# Fitting a nanobody to a phage regulatory CII family protein

The site on this target, a phage regulatory CII family protein from Burkholderiales, posed a problem of mixed chemistry. Charged helical surfaces lay beside a proline-rich, largely nonpolar loop, so a binder had to cover greasy patches while compensating any polar groups it cut off from water.

Target sequence: MNVQTAAFNLVHDHPGGTSALAPLLGKSTSTLNHEVDPNYATAKLGLADALKLTLLTKNHAILNAFAMACHCMVLPLPPCPDDSDDNTFKSVTRVAREFAELISQVGEVMADGAVSDNELRRVEREATELVSAIQAVLTTLRLRNEASRPKTFREVC

Starting nanobody, 123 residues: EVKLVESGGGLVQPGGSLRLSCAASGGNFRSSDFGWYRQTPGKQRDLVADITRTGITLYGDSVKGRFTISRDNTKNTVYLQMNSLKPEDTAVYYCARYDWGVFGTGNKPYEYWGQGTQVTVSS

The two are predicted to dock like this:
Amino acid sequence: MNVQTAAFNLVHDHPGGTSALAPLLGKSTSTLNHEVDPNYATAKLGLADALKLTLLTKNHAILNAFAMACHCMVLPLPPCPDDSDDNTFKSVTRVAREFAELISQVGEVMADGAVSDNELRRVEREATELVSAIQAVLTTLRLRNEASRPKTFREVC
Amino acid sequence: EVKLVESGGGLVQPGGSLRLSCAASGGNFRSSDFGWYRQTPGKQRDLVADITRTGITLYGDSVKGRFTISRDNTKNTVYLQMNSLKPEDTAVYYCARYDWGVFGTGNKPYEYWGQGTQVTVSS
Repeated sequence: MNVQTAAFNLVHDHPGGTSALAPLLGKSTSTLNHEVDPNYATAKLGLADALKLTLLTKNHAILNAFAMACHCMVLPLPPCPDDSDDNTFKSVTRVAREFAELISQVGEVMADGAVSDNELRRVEREATELVSAIQAVLTTLRLRNEASRPKTFREVC
Repeated sequence: EVKLVESGGGLVQPGGSLRLSCAASGGNFRSSDFGWYRQTPGKQRDLVADITRTGITLYGDSVKGRFTISRDNTKNTVYLQMNSLKPEDTAVYYCARYDWGVFGTGNKPYEYWGQGTQVTVSS
């Protein structure tokens, strides 16, 4: 799906459509309708408005369209770590646990040769937990790396 | 099981203040985005405020400068501080939780809602 079609769908799939979203952008309903319409060549949706729509709707249709066009995938950012929390050992242990749980779930699901929608969602949710655990380890290591550098290069969380 | 419980609503005079709380249980609170929405009878839910898992906030135009959303990751609670309340702020306020998957959610997150808390602003 191209980016412009994704923007059209994002706005019109939102409850209340352009009437609900346009005021939040400081625009008339008519203006927003024209800007997301693939067939209305004289109006364009700006980058800042596309980002704001994504944040407002929690709909990643535009973001995912960009990622697919660029042969990439989108991953959620990990939460900000607590500086007082010494959880490096716990983070690594969590990776091992989540990996074992994922493998167990896949094994159960594959045993009968058919995969139900509920089984697939369960495996996908467990895979998300493993990715989250890996991100937590990497975040901890990145923070330790940043602490050994001059402060002018520190990354803001 | 994800559960959201709002509290802190009530009756207040114009110009007054209230603080809403949303206690979240289940799942990983720190990995979730949260928002406050409000609804009057016969209308759709309007965005009031949103806060991401990294602390970035977004506000509806009608409440910007008057309301502040915050989160306490140690208490698994999201707050909405409402100042300079007006009669048009009268609504049922809902806490929303958004859980993003790496796989299987498509373009939209898993979405959870509380039962709502009534806020009434009248003289």

The nanobody began with all three CDRs on the target, and CDR3 made the broadest contact. A script chose the edits, and each variant was built on the best design so far and compared with it. Only improvements were carried forward. All structures and binding outcomes here were computed, and none was measured.

## The CDR3 and CDR1 edges

The K108R edit changed a CDR3 lysine that rested against target Asn59. The mutant was predicted to bind more avidly than the starting design, and the edit was kept. Arg108 still touched Asn59 and added hydrogen bonds to the target backbone at Thr57 and Lys58, probably because guanidinium spreads its donors more widely than an amine. Elsewhere, binder Gly106 gained a backbone hydrogen bond to target Asn64, while binder Leu58 left target Leu55.

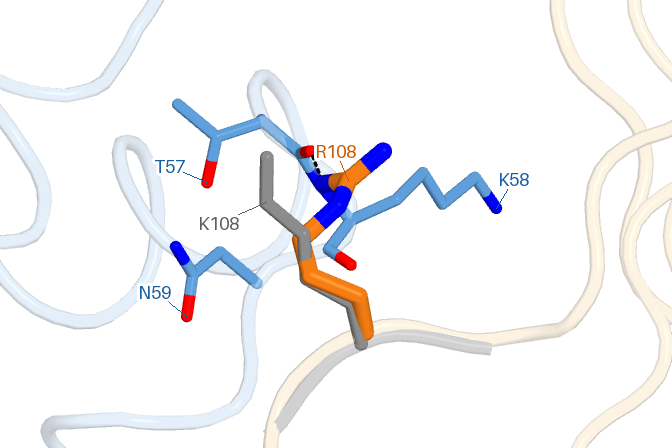
K108R beside target Thr57, Lys58 and Asn59, with the old side chain gray, the new one orange and target residues blue. Dashes in these pictures mark polar contacts in a single prediction; only those that persist from model to model count as bonds in the text.

The binder was next altered by S31L, at a CDR1 serine that only grazed target Pro79 and Ser132. Its modelled grip tightened, and this became the best design so far. Leu31 lay against target Pro79, Thr128, Glu129 and Ser132, apparently filling space between loop and helix. Binder Arg53 and Val102 also picked up target Pro78 and Ala127, respectively, although binder Asp33 lost its salt bridge to target Lys58.

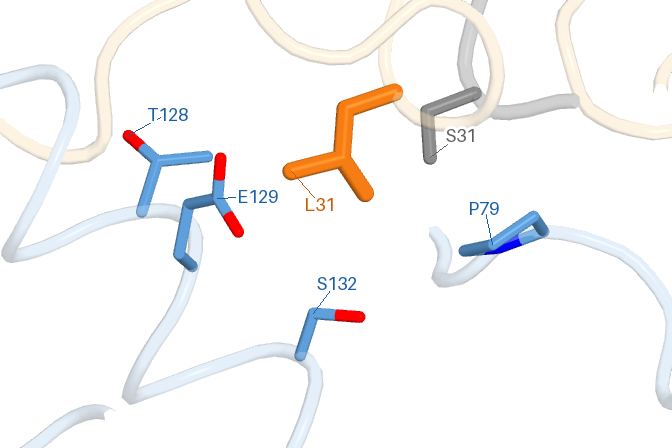
S31L among target Pro79, Thr128, Glu129 and Ser132.

## Around target Lys58 and Glu129

D50Y replaced the CDR2 aspartate that formed a salt bridge with target Lys58. Introduced into the best design so far, it produced a large loss in predicted binding. The complex could not be placed reliably, so there were no new contacts to read. Removing the charge and adding a bulky ring could both have contributed.

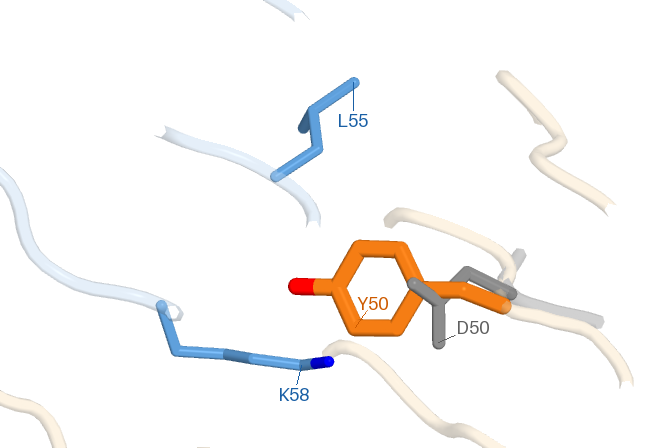
D50Y with target Leu55 and Lys58.

Y98F took the hydroxyl off a CDR3 tyrosine that leaned on the same target lysine. The mutant was expected to bind about as well as the best design so far, and Tyr98 stayed. Phe98 held the Lys58 contact, and binder Phe103 gained one with target Met73. The ring, rather than its hydroxyl, seemed to do the work.

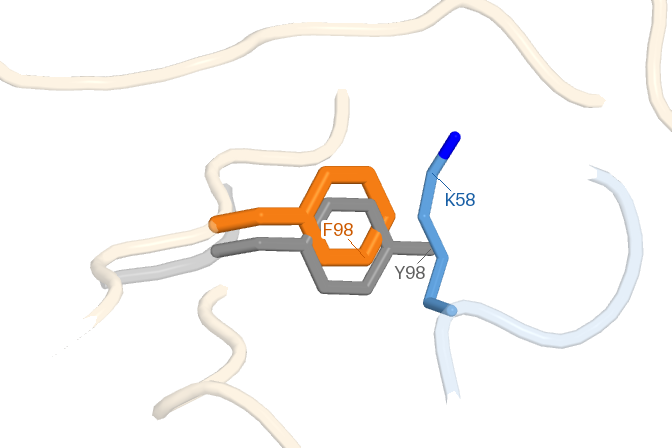
Y98F next to target Lys58.

CDR1 was altered by N28I, at an asparagine that both touched and hydrogen-bonded to target Glu129. The computed grip loosened. Ile28 still met the glutamate but could not donate a hydrogen bond, which likely made it a poorer neighbour for a carboxylate.

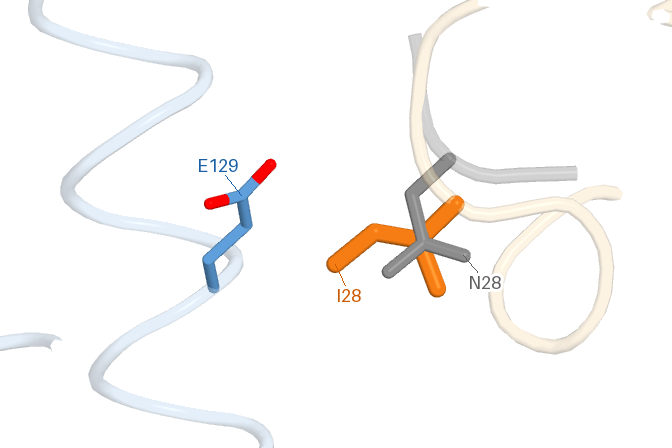
N28I next to target Glu129.

## Target His60 and the proline-rich loop

N107R changed a CDR3 asparagine that sat against target His60 and Ala61, hydrogen-bonded to Asn64 and paired backbone to backbone with His60. It produced a steep fall in predicted binding. Arg107 preserved the backbone bond and the Ala61 contact but lost the His60 packing and the Asn64 bond, and binder Val102 came off target Leu75. Arginine was probably too long to sit where the amide had.

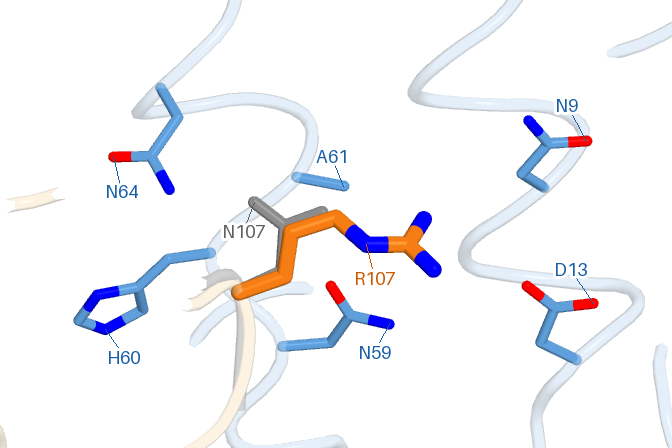
N107R with target Asn9, Asp13, Asn59, His60, Ala61 and Asn64.

W100S exchanged the CDR3 tryptophan that spanned target Lys58, His60 and Pro76. The mutant was predicted to bind far less avidly than the best design so far. Ser100 merely brushed target Thr128. Binder Asn28 also stopped packing against target Glu129, and binder Arg108 lost its bond to target Thr57. Removing the indole presumably left a hollow in the interface.

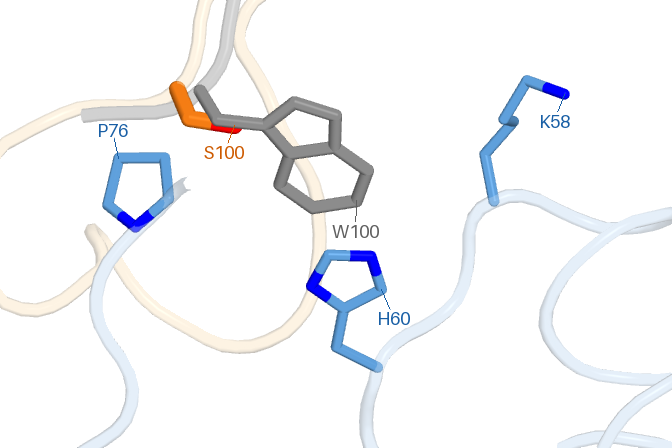
W100S amid target Lys58, His60 and Pro76.

W100L altered the same binder tryptophan, with its contacts to target Lys58, His60 and Pro76. The modelled grip was greatly loosened. Leu100 reached only His60, and a new hydrogen bond from binder Tyr112 to target Arg125 did not compensate. Hydrophobicity alone seemed no substitute for a broad, flat ring.

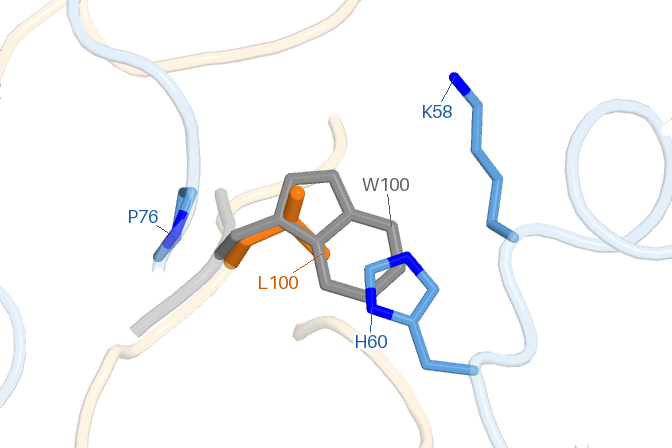
W100L amid target Lys58, His60 and Pro76.

N107H returned to the binder asparagine facing target His60, Ala61 and Asn64. It produced essentially no net change in predicted binding and was not adopted. His107 maintained the asparagine's interactions and also packed against Asn64, while binder Tyr112 hydrogen-bonded to target Arg121. A compact, polar imidazole could apparently stand in for the amide.

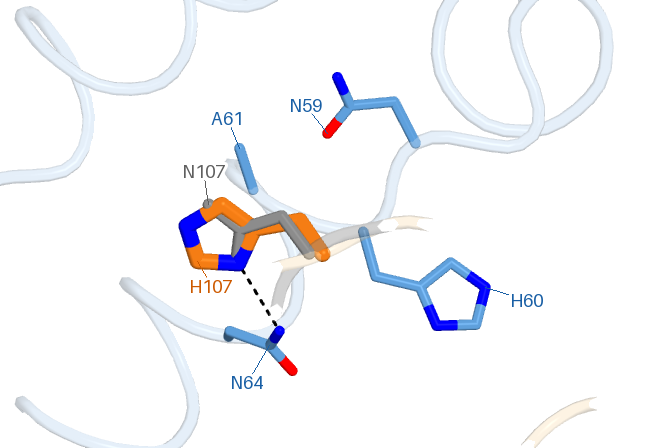
N107H beside target Asn59, His60, Ala61 and Asn64.

R53L replaced a CDR2 arginine lying against target Pro78. This mutant was expected to bind much less avidly than the best design so far. Leu53 scarcely reached target Leu77, and binder Leu31, Trp100 and Val102 lost contact with target Glu129, Pro76 and Ala127, respectively. Such scattered losses suggested that the shorter, branched side chain disturbed how the nanobody was seated.

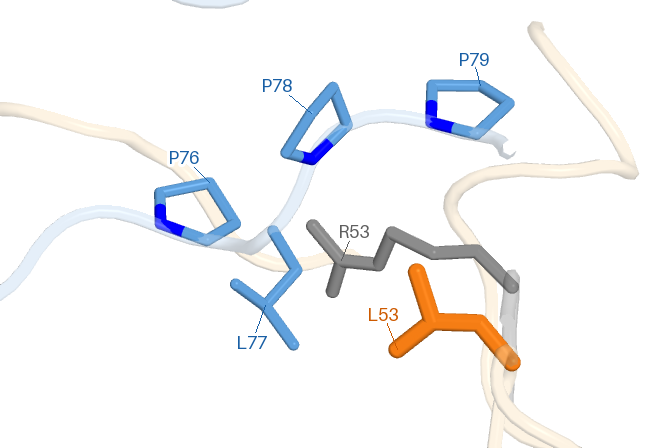
R53L along target Pro76, Leu77, Pro78 and Pro79.

With W100H, the binder was altered at the indole that covered target Lys58, His60 and Pro76. Its predicted hold weakened sharply. His100 touched His60 and hydrogen-bonded to it and to the Lys58 backbone, but no longer packed against Lys58 or Pro76. Binder Arg53 lost target Pro78, and binder Arg108 its bond to target Thr57. Like serine and leucine, histidine probably covered too little surface, despite its polar bonds.

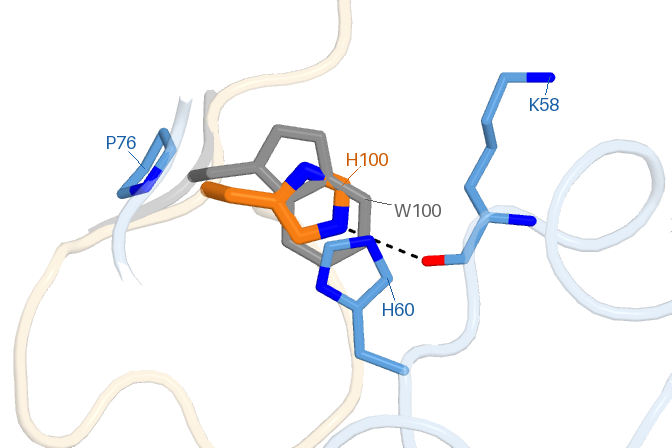
W100H amid target Lys58, His60 and Pro76.

N107S shortened the binder asparagine that engaged target His60, Ala61 and Asn64. Placed in the best design so far, it produced a loss in computed binding. Yet Ser107 made the same kinds of contact with the same residues, and binder Phe103 gained target Met73. The contacts did not explain this result.

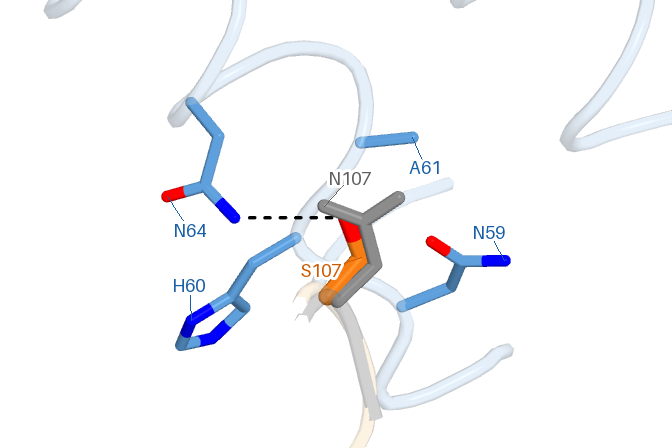
N107S beside target Asn59, His60, Ala61 and Asn64.

## The partners of target Lys58 and Pro78

D50Q put a neutral amide in place of the binder aspartate paired with target Lys58. The mutant was predicted to bind less avidly than the best design so far. Gln50 only skimmed target Leu55, Leu56 and Lys58, and the missing salt bridge was a likely cost.

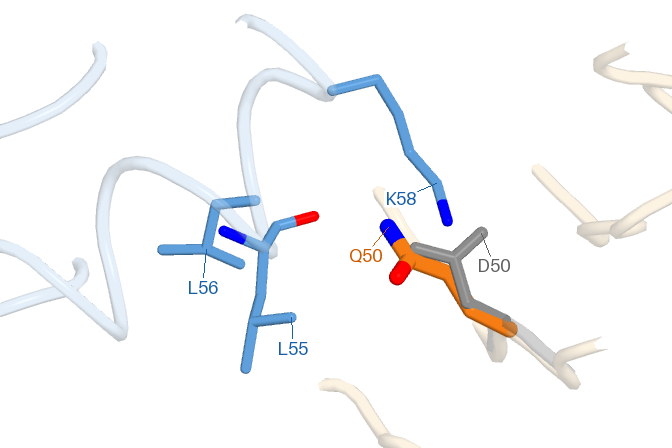
D50Q with target Leu55, Leu56 and Lys58.

The binder was then altered by D50E, which lengthened the acidic partner of target Lys58 by a methylene. Its modelled grip slackened. Glu50 still formed the salt bridge, while binder Phe103 gained target Met73 and binder Arg53 lost target Pro78. Charge alone therefore seemed insufficient, and aspartate's shorter reach may have suited the spacing better.

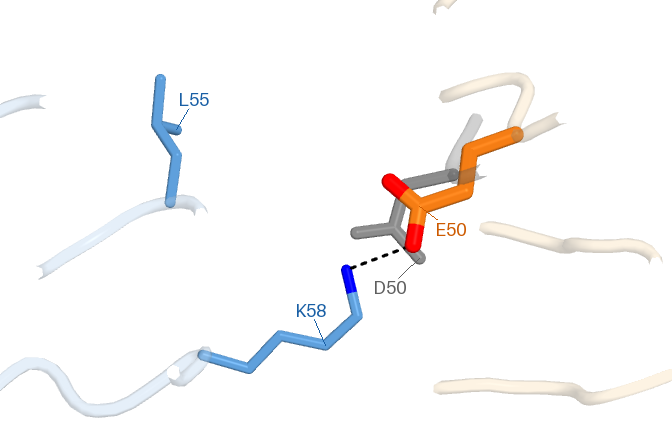
D50E with target Leu55 and Lys58.

Y98G removed the CDR3 ring that rested on target Lys58. It produced a severe loss in predicted binding, and no trustworthy bound arrangement emerged. Since phenylalanine had been tolerated, the missing ring was the likely cause, perhaps compounded by glycine's flexibility.

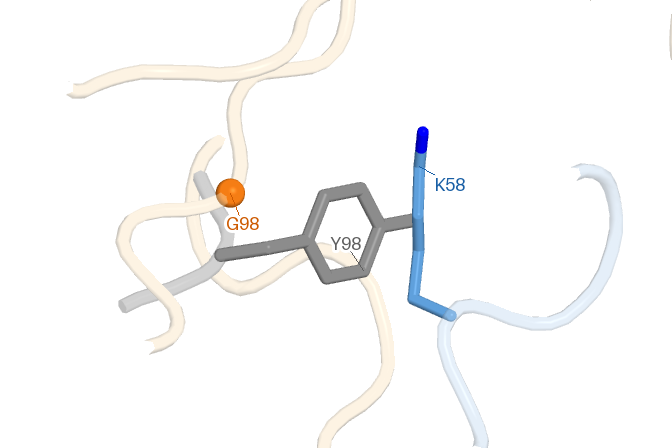
Y98G next to target Lys58.

R53G removed the CDR2 side chain that met target Pro78. The mutant was expected to bind less avidly than the best design so far. Gly53 made no lasting contact, and binder Asn28 and Leu31 both let go of target Glu129. Binder Asp33 regained its salt bridge to target Lys58, and binder Leu58 and Phe103 found target Lys52 and Met73, without making up the difference. As with leucine, losses extended into CDR1, suggesting that Arg53 helped position its neighbours.

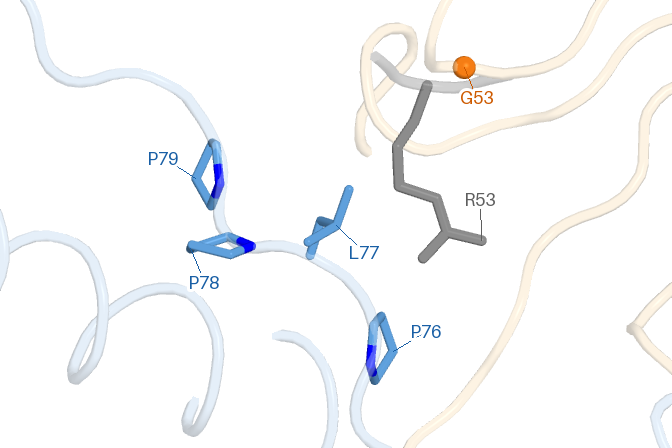
R53G along target Pro76, Leu77, Pro78 and Pro79.

## CDR3 against the target helices

The binder was altered by G101Y, at a CDR3 glycine in glancing contact with target Pro76 and Thr128. Its predicted grip tightened, and the edit was carried forward. Tyr101 lay across target Arg121, Glu124, Arg125 and Thr128. Binder Phe103 also gained target Met73, and binder Tyr112 hydrogen-bonded to target Arg121. The aliphatic stems of those charged helix residues probably offered the ring a surface that glycine had left unused.

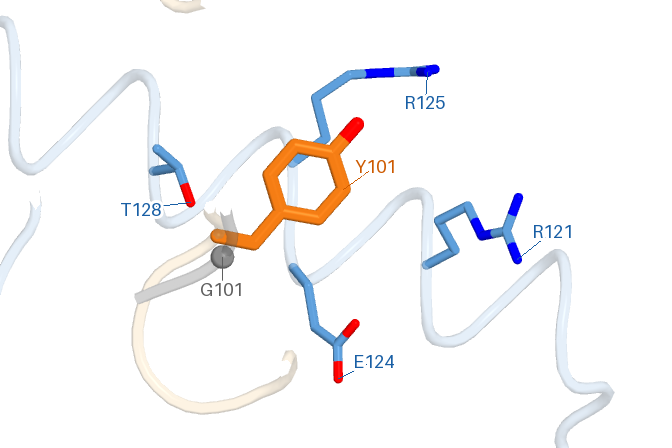
G101Y against target Arg121, Glu124, Arg125 and Thr128.

G106A added a methyl to the CDR3 glycine whose backbone hydrogen-bonded to target Asn64. It produced no appreciable change in computed binding, so glycine remained. Ala106 only brushed Asn64, and binder Arg30 lost a salt bridge to target Asp82, while binder Val102 and Phe103 gained target Pro76 and Val131. The gains and losses may have cancelled.

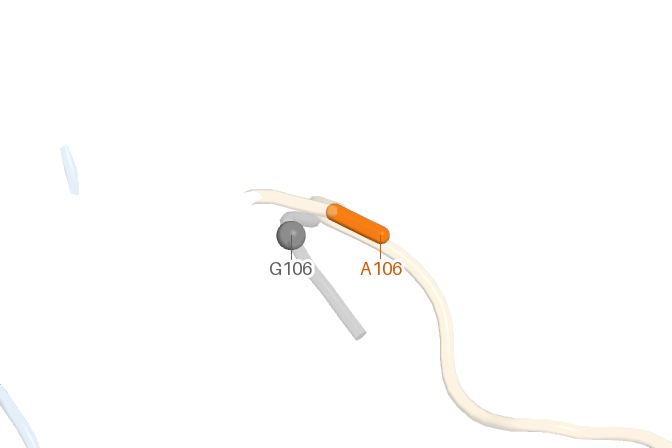
G106A, with no target residue near enough to be drawn.

## The whole interface

The best design overall carried K108R+S31L+G101Y. It was predicted to bind far better than the starting nanobody, and its interface was modelled with confidence.

Final sequence: EVKLVESGGGLVQPGGSLRLSCAASGGNFRLSDFGWYRQTPGKQRDLVADITRTGITLYGDSVKGRFTISRDNTKNTVYLQMNSLKPEDTAVYYCARYDWYVFGTGNRPYEYWGQGTQVTVSS

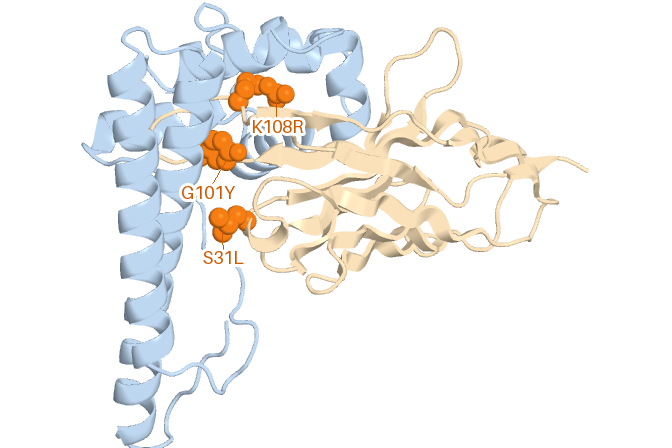
The final complex, with the target pale blue, the binder pale orange and the side chains from K108R+S31L+G101Y as orange spheres.

The predictions favored a binder that surrounded target Lys58 with a short acid at position 50, an aromatic ring at 98 and a tryptophan at 100 that also reached target His60 and Pro76. They favored arginine at binder 108 for bonding to the target backbone and at 53 for lying along the proline-rich loop. Asparagine suited binder 28, opposite target Glu129, and either asparagine or histidine suited 107, opposite target Asn64. Added bulk paid at two loosely filled spots, with binder Leu31 between loop and helix and Tyr101 across the helix face, though alanine at 106 brought no benefit.

The predictions disfavored shrinking binder Trp100, stripping the ring from 98, trading Arg53 for leucine or glycine, and putting isoleucine at 28 or arginine at 107. They also disfavored every replacement tried for Asp50. Even glutamate there, like serine at 107, kept the original type of interaction and still weakened modelled binding, which suggested that side-chain size and reach mattered alongside chemistry.